# Designing a nanobody against ribonuclease VapC22

Target, bacterial ribonuclease VapC22: MAGSGVILDTHALLWMDRDDPALGAQARTLIEAAWRSGRVAVSAISFWEVAMLAERGRVVLPEPVTQWRHGWLQAGLEEVPVDGGIALLATQLRDSHRDSADRFIIATAMHRHATLVTADRLILDWPGGLSRQAADV

Starting nanobody, numbered sequentially along the chain: EVQLVESGGGLVQPGGSLTLSCAASGSIASFGFVAWYRQAPGKKRELVAGILGPHFKFYMDSVKGRFTISRDNAKNSVYLQMNSLRAEDTAVYYCAALRKVRGSAEYYWGQGTLVTVSS

Computed backbone of the complex, before any changes:
């Protein structure tokens, strides 16, 4: 299927970075296959989230976030910028309990017609037209 | 441009161990995927283990818990520690690396090293 890529949410990216066993076998297989075709991406917002988590001591990175991001991009991870189309699509994802970062990540996956890898049960159970892979299976 | 050379293959008894090494002729820091594949006679080449990005490891089911892949970017090397070897692990083992350059994938392969597990 043309355009069948993968978008990682922020936690899935962090689980990959740490080789965290929470990232399940089905998600690992999907990511590996998409990586070999160059079709794994994150939203630029995920790097903002990681930087904020590191600043608050919630995440410990092996190097400064700028070098950490550069390493992932140099290895072949695609970064999707938040353009106006994605921003407007994000406004249509109404959920009083979701922060703005989650809405941008979902909108990015919808805009790219990609499968979103996530462990967030509210996203996985959402009845909308979003292709999803549970990160923990 | 980058050459990969495997070593460490050989004859080993069932239950034994081997460490495979893959030496690159240049820097492997920019390779976003490094892996070991194997091909037994009459079978397709199959992915045994890989590393995606800096640390993310993947193993085929039949080797999980027995094999460990690692990379050492300072030595431009990739390793496969193989423990509890079985006759079914007999194959030619290939080192592979992938780098994405301007939107296209560049694959590099070694010539292979033979592992024979036999009584």
């Amino acid at each position: 299927m043309a355009g069948s890529g993968v978008i990682l949410d922020t936690h899935a990216l962090l689980w990959m970075d740490r080789d965290d066993p929470a990232l399940g076998a089905q998600a690992r297989t999907l990511i590996e296959a998409a990586w070999r075709s160059g079709r794994v991406a994150v939203s630029a917002i995920s790097f903002w989230e990681v930087a904020m988590l590191a600043e608050r001591g919630r995440v410990v990175l092996p190097e400064p976030v700028t070098q950490w991001r550069h390493g992932w991009l140099q290895a072949g991870l695609e970064e999707v910028p938040v353009d106006g189309g994605i921003a407007l699509l994000a406004t249509q994802l109404r959920d009083s309990h979701r922060d703005s970062a989650d809405r941008f990540i979902i909108a990015t996956a919808m805009h790219r017609h990609a499968t979103l890898v996530t462990a967030d049960r509210l996203i996985l159970d959402w009845p909308g037209g979003l292709s999803r892979q549970a990160a923990d299976v | 441009e980058v050459q990969l050379v495997e070593s460490g293959g050989g004859l080993v008894q069932p239950g034994g161990s081997l460490t495979l090494s893959c030496a690159a002729s240049g820097s492997i820091a920019s390779f976003g995927f490094v892996a070991w594949y194997r091909q037994a006679p009459g079978k397709k080449r199959e992915l045994v283990a890989g590393i995606l990005g800096p640390h993310f490891k993947f193993y085929m089911d039949s080797v999980k818990g027995r094999f460990t892949i690692s990379r050492d970017n300072a030595k431009n090397s990739v390793y496969l520690q193989m423990n509890s070897l079985r006759a079914e692990d007999t194959a030619v083992y290939y080192c592979a690396a992938l780098r994405k350059v301007r939107g296209s994938a560049e694959y590099y392969w070694g010539q292979g090293t033979l592992v024979t597990v036999s009584s």

All structures and outcomes below were computed, and none was confirmed by experiment.

1. The first variant carried F58H in the binder's CDR2. The starting design, which served as the current lead, had no reliably modelled position on the target, so F58 had no assignable contacts. In terms of predicted binding, F58H was neither a gain nor a loss. The variant could not be placed reliably either, and F58 stayed.

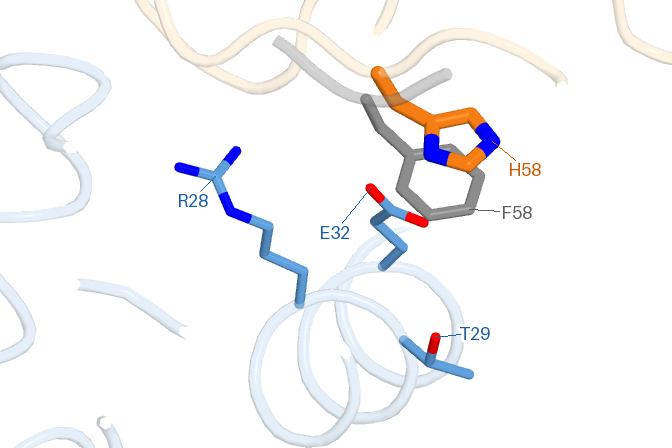
Binder replacement F58H, with the old side chain in gray, the new one in orange and target residues R28, T29 and E32 in blue. Only one of the repeated predictions is pictured each time, with dashes for its possible hydrogen bonds; the text goes by what most predictions agree on, which may be fewer bonds.

2. K100N exchanged a CDR3 lysine, whose partners were likewise unknown, for a shorter, neutral side chain. With K100N, the binder was predicted to hold the target less firmly. Its placement remained uncertain, so no contact could explain the decline, and the replacement was dropped.

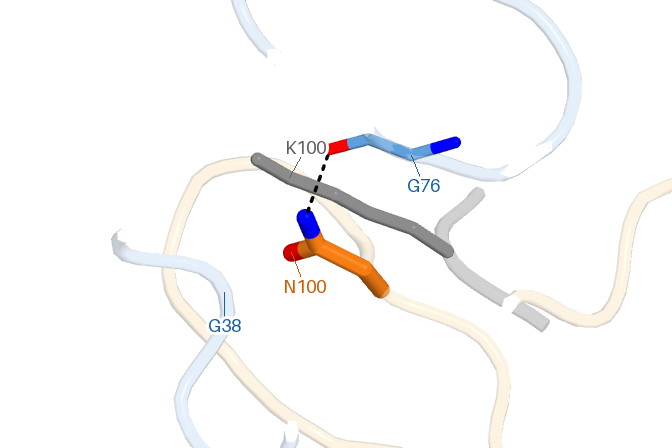
Binder replacement K100N, with target residues G38 and G76.

3. P54T replaced a CDR2 proline that also had no defined contacts. Modelling P54T suggested poorer binding to the target. Threonine allows a loop more freedom than proline does, but without a dependable structure the cause stayed open. The starting design remained the current lead.

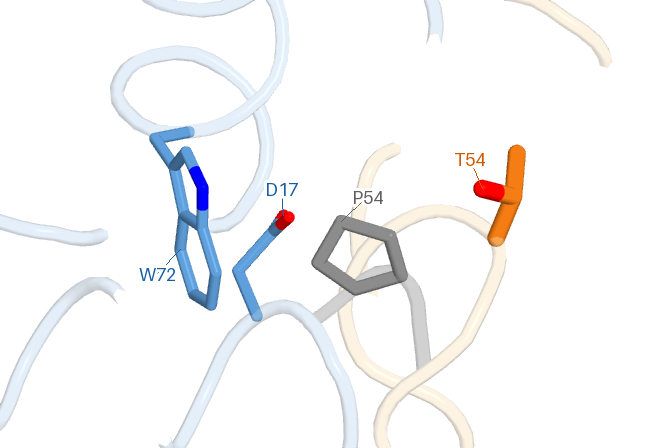
Binder replacement P54T, with target residues D17 and W72.

4. L52I swapped a CDR2 leucine, with no assignable partners, for its isomer. Once L52I was made, the binder was expected to grip the target more tightly than the current lead did. The complex now took on a well-defined arrangement, with binder I52 resting against target M16, E32 and W35. Isoleucine branches closer to the backbone than leucine, which may have steadied the local conformation or better matched the nonpolar surface of the methionine and tryptophan. This variant became the current lead.

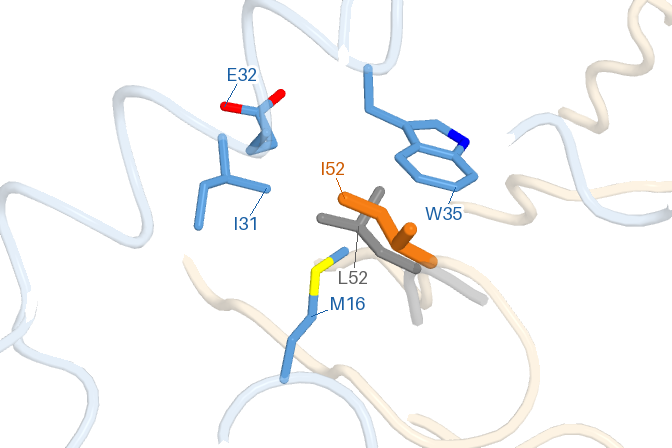
Binder replacement L52I, with target residues M16, I31, E32 and W35.

5. G32T/I52L combined a CDR1 replacement with a return to leucine. Binder G32 had hydrogen-bonded through its backbone to target W35, while I52 had touched target M16, E32 and W35. The pair appeared strongly detrimental to predicted binding and was discarded. The binder no longer had a clear position on the target. Undoing L52I probably contributed, and threonine may have crowded the tryptophan, but the two effects were not separated.

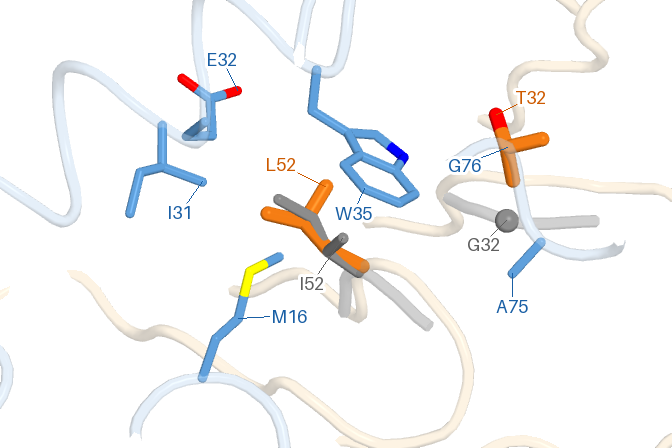
Binder replacements G32T/I52L, with target residues including M16, E32, W35 and A75.

6. G32D altered only the binder glycine whose backbone bonded to target W35. For G32D, the computed verdict on binding was highly unfavorable, and G32 was kept. No trustworthy arrangement emerged. Since both variants with a side chain here lost their placement, the position may need glycine's small size or backbone freedom to approach the tryptophan.

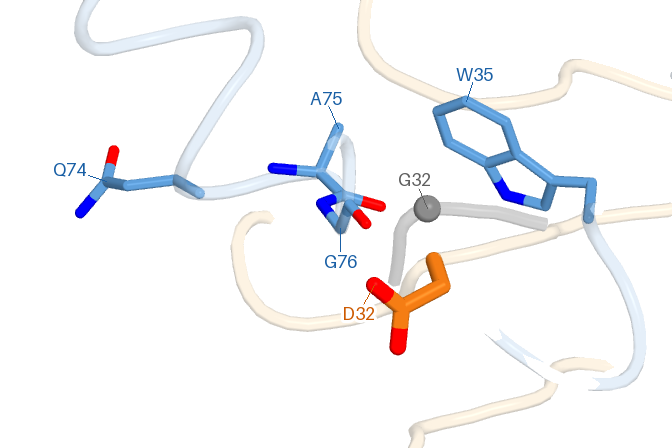
Binder replacement G32D, with target residues W35, Q74, A75 and G76.

7. F56I removed a CDR2 aromatic ring that had lain against target M16, L23 and R28. In terms of predicted binding, F56I was a step backward from the current lead and was not retained. The model was too uncertain to give contacts for I56. A broad, flat ring probably covered this patch in a way that the smaller isoleucine could not, although both are hydrophobic.

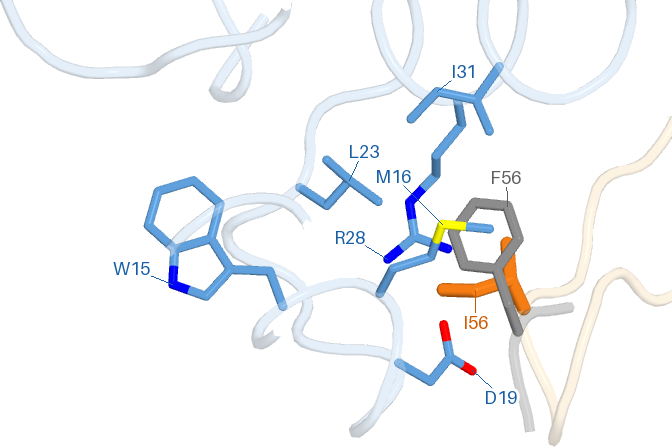
Binder replacement F56I, with target residues including M16, L23 and R28.

8. H55N changed a CDR2 histidine that had only grazed target D17 and D19. With H55N, the binder was predicted to hold the target more firmly, and the variant became the current lead. N55 lightly brushed target D17, R18 and D19, while binder I52 lost its contact with target E32. These faint contacts did not explain the gain, though a compact polar residue may have suited the loop and its charged surroundings.

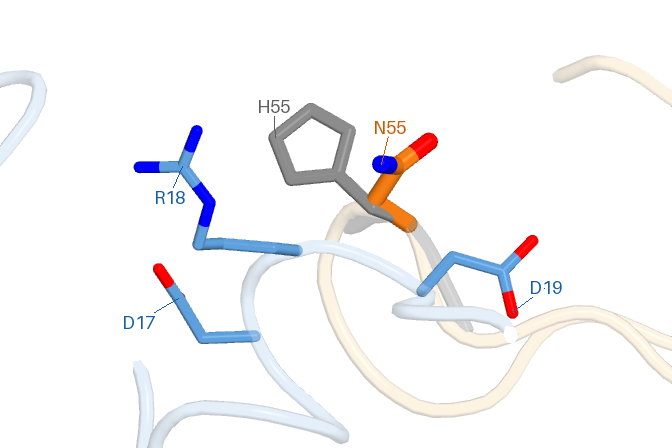
Binder replacement H55N, with target residues D17, R18 and D19.

9. S30M lengthened a CDR1 residue that had made only marginal contact with target Q74. Modelling S30M suggested essentially unchanged binding. Methionine merely skimmed the same glutamine, so the added nonpolar bulk apparently found little to bury itself against. S30 stayed.

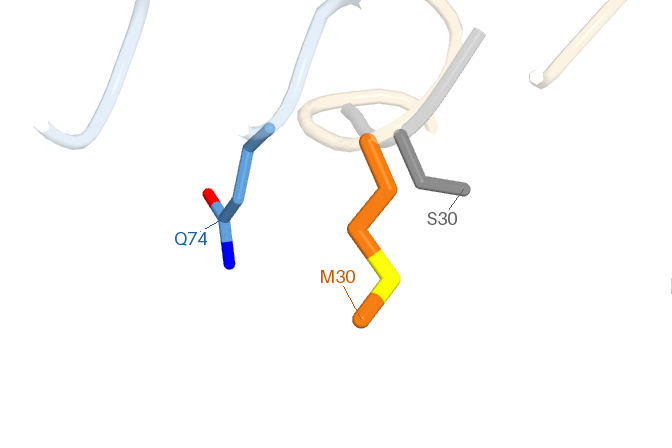
Binder replacement S30M, with target residue Q74.

10. I52D put an acidic residue where the binder's isoleucine had sat against target M16 and W35. Once I52D was made, the binder was expected to grip the target far more loosely than the current lead did. It could no longer be positioned with confidence and was set aside. Burying a carboxylate against nonpolar groups costs it the surrounding water without supplying a partner, which was the likely problem.

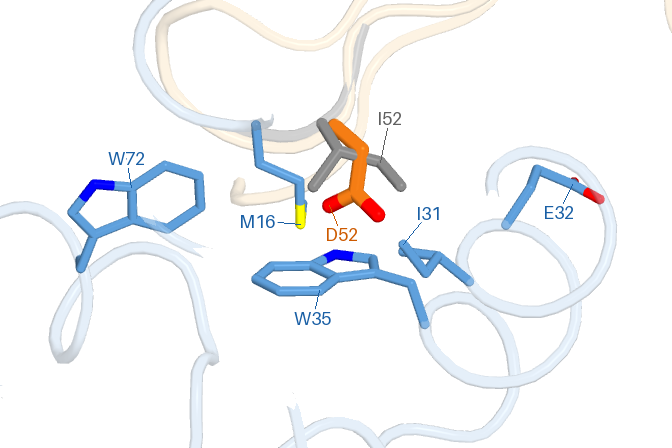
Binder replacement I52D, laid onto the earlier design's pose, with target residues including M16, E32 and W35.

11. I52W introduced a large aromatic side chain at the same contact with target M16 and W35. In the prediction, I52W appeared severely detrimental to binding, so I52 was again kept. The binding arrangement became uncertain, plausibly because tryptophan was too bulky. Together with the leucine and aspartate results, this suggested that the site selected for size and shape as well as hydrophobicity.

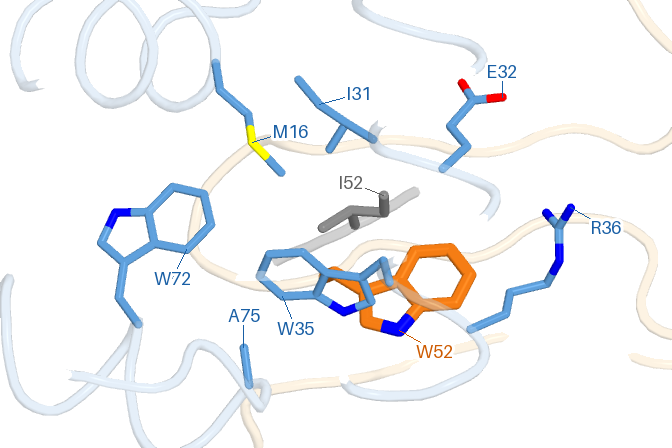
Binder replacement I52W, with target residues including M16, W35 and W72.

12. K100V replaced the CDR3 lysine, which in the current lead hydrogen-bonded to the backbone of target G38. For K100V, the computed verdict on binding was favorable, making this the current lead. V100 settled against target W35 and G76. Nearby, binder R102 gained packing and a salt bridge with target E78, and binder G103 formed a backbone-to-backbone hydrogen bond with target S37. A small nonpolar residue probably suited the tryptophan and let CDR3 lie closer, consistent with polar asparagine having failed to help earlier.

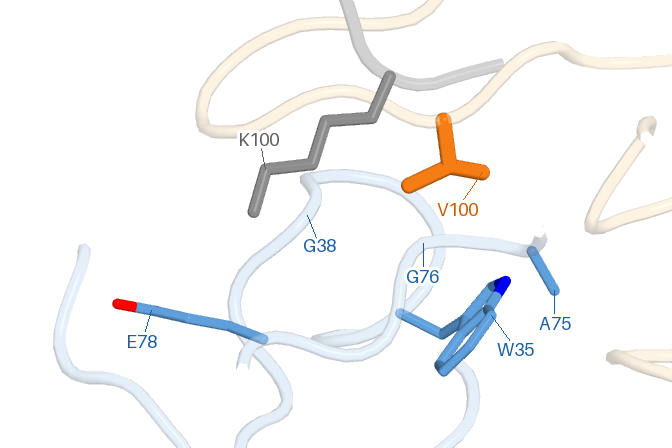
Binder replacement K100V, with target residues including W35, G38, G76 and E78.

13. G53R/P54K placed two positive charges in CDR2. Binder G53 had scarcely reached target W72 and A75, and P54 had leaned on that tryptophan. In terms of predicted binding, the pair was a large improvement, and the variant became the current lead. R53 formed salt bridges with target D17 and E63 and lay along target G71, W72 and A75, while K54 also paired with target E63. Binder F33 gained contact with target W35, binder framework residue L47 met target R36, and binder N55 hydrogen-bonded to the backbone of target D17. The bond between binder G103 and target S37 was lost. Matching the acidic residues and filling the space beside glycine probably drove the gain, but neither replacement could be credited alone.

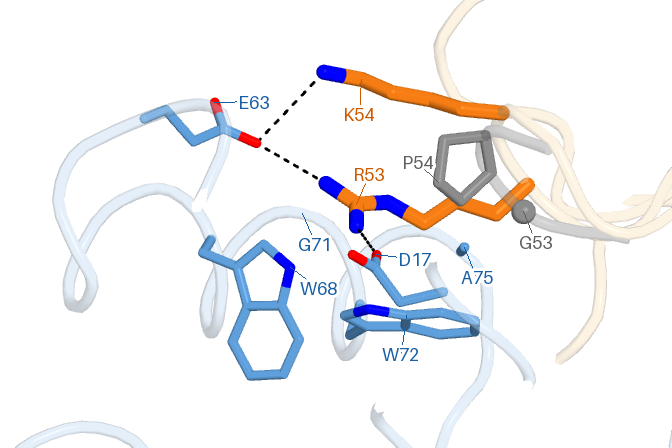
Binder replacements G53R/P54K, with target residues including D17, E63, W72 and A75.

14. G103L added a side chain to a CDR3 glycine whose backbone now hydrogen-bonded to that of target G38. With G103L, the binder was predicted to hold the target about as firmly as before. Leucine preserved the bond and added contact with target R39. The useful interaction here seemed to come from the backbone, which either residue could supply, and G103 stayed.

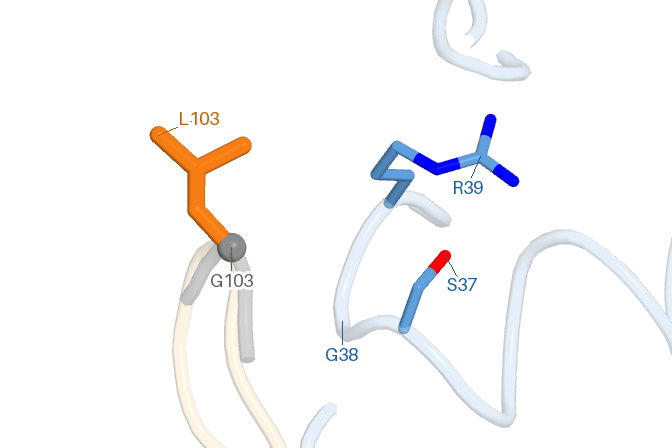
Binder replacement G103L, with target residues S37, G38 and R39.

15. F58I replaced the CDR2 phenylalanine that now rested on target E32. Modelling F58I suggested poorer binding, and it was not carried forward. I58 still touched that glutamate, but the binder shifted. Binder L47 gained a backbone hydrogen bond to target R36, binder I52 reached target W72, and the backbones of binder V100 and target Q74 bonded. In exchange, binder G32 lost its bond to target W35, and binder F33 and L98 came away from target R36. The flat ring may have helped set the binder's orientation. Histidine, also a flat ring, had been neutral, though in a design with no clear placement.

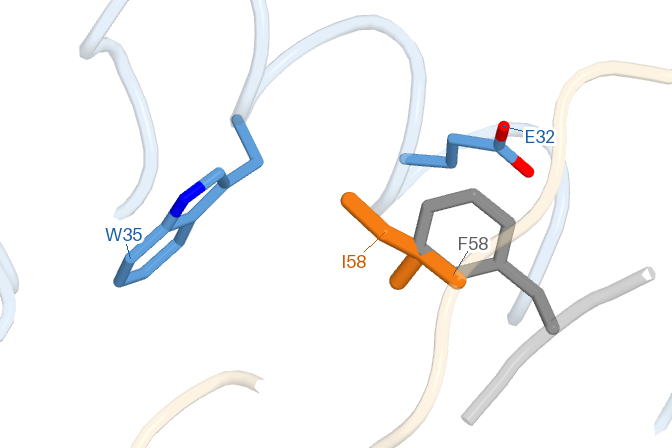
Binder replacement F58I, with target residues E32 and W35.

16. V100K restored lysine where the binder's valine had touched target W35 and G76. Once V100K was made, the binder was expected to grip the target more loosely than the current lead did, so V100 stayed. K100 hydrogen-bonded to the backbone of target G38, contacted target G38 and G76, and formed a salt bridge with target E78. Binder L47 also reached target E32, and binder Y107 bonded to the backbone of target R36. However, binder R102 lost its packing and salt bridge with target E78, while escaping the nearby positive charge of target R112. Lysine apparently took over the arginine's partner and gave up the tryptophan contact, a trade that the new bonds did not repay.

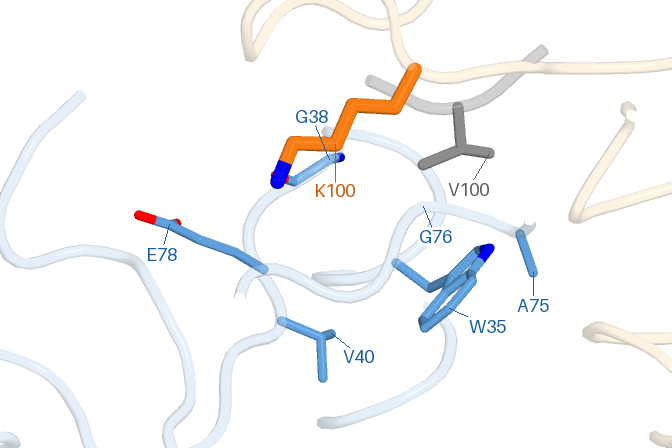
Binder replacement V100K, with target residues including W35, G38, G76 and E78.

The best design overall was variant 13, carrying L52I/G53R/P54K/H55N/K100V. It had a confidently modelled interface and far better predicted binding than the starting nanobody.

Final sequence: EVQLVESGGGLVQPGGSLTLSCAASGSIASFGFVAWYRQAPGKKRELVAGIIRKNFKFYMDSVKGRFTISRDNAKNSVYLQMNSLRAEDTAVYYCAALRVVRGSAEYYWGQGTLVTVSS

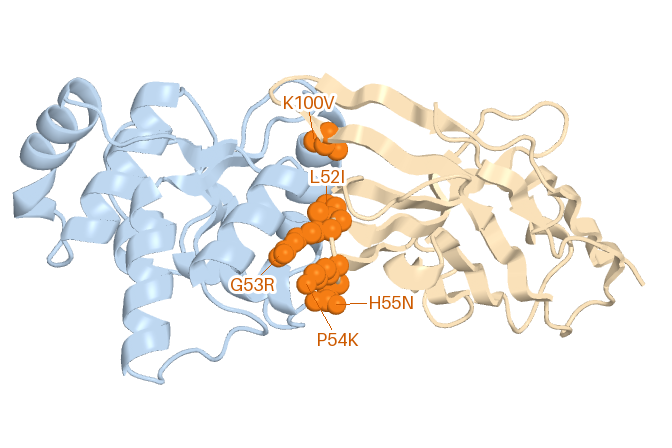
The whole final complex, with the target in pale blue, the binder in pale orange and the side chains that differ from the start as orange spheres.

The predictions favored a binder that surrounded target W35, using isoleucine at 52, a small nonpolar valine at 100, the ring of F33 and the backbone of G32. In CDR2, they favored phenylalanine at 56 against target M16, L23 and R28, and a ring at 58 against target E32. Long basic side chains at 53 and 54, tested only together, suited target D17 and E63, with a small polar asparagine beside them at 55. CDR3 completed the modelled interface through the salt bridge from R102 to target E78 and backbone bonds from G103 and S104 to target G38 and S37, respectively.

Extra nonpolar bulk at binder positions 30 and 103 brought no predicted benefit. The predictions argued against replacing the binder's G32, putting leucine, aspartate or tryptophan at 52, exchanging the rings at 56 or 58 for isoleucine, and using lysine or asparagine at 100.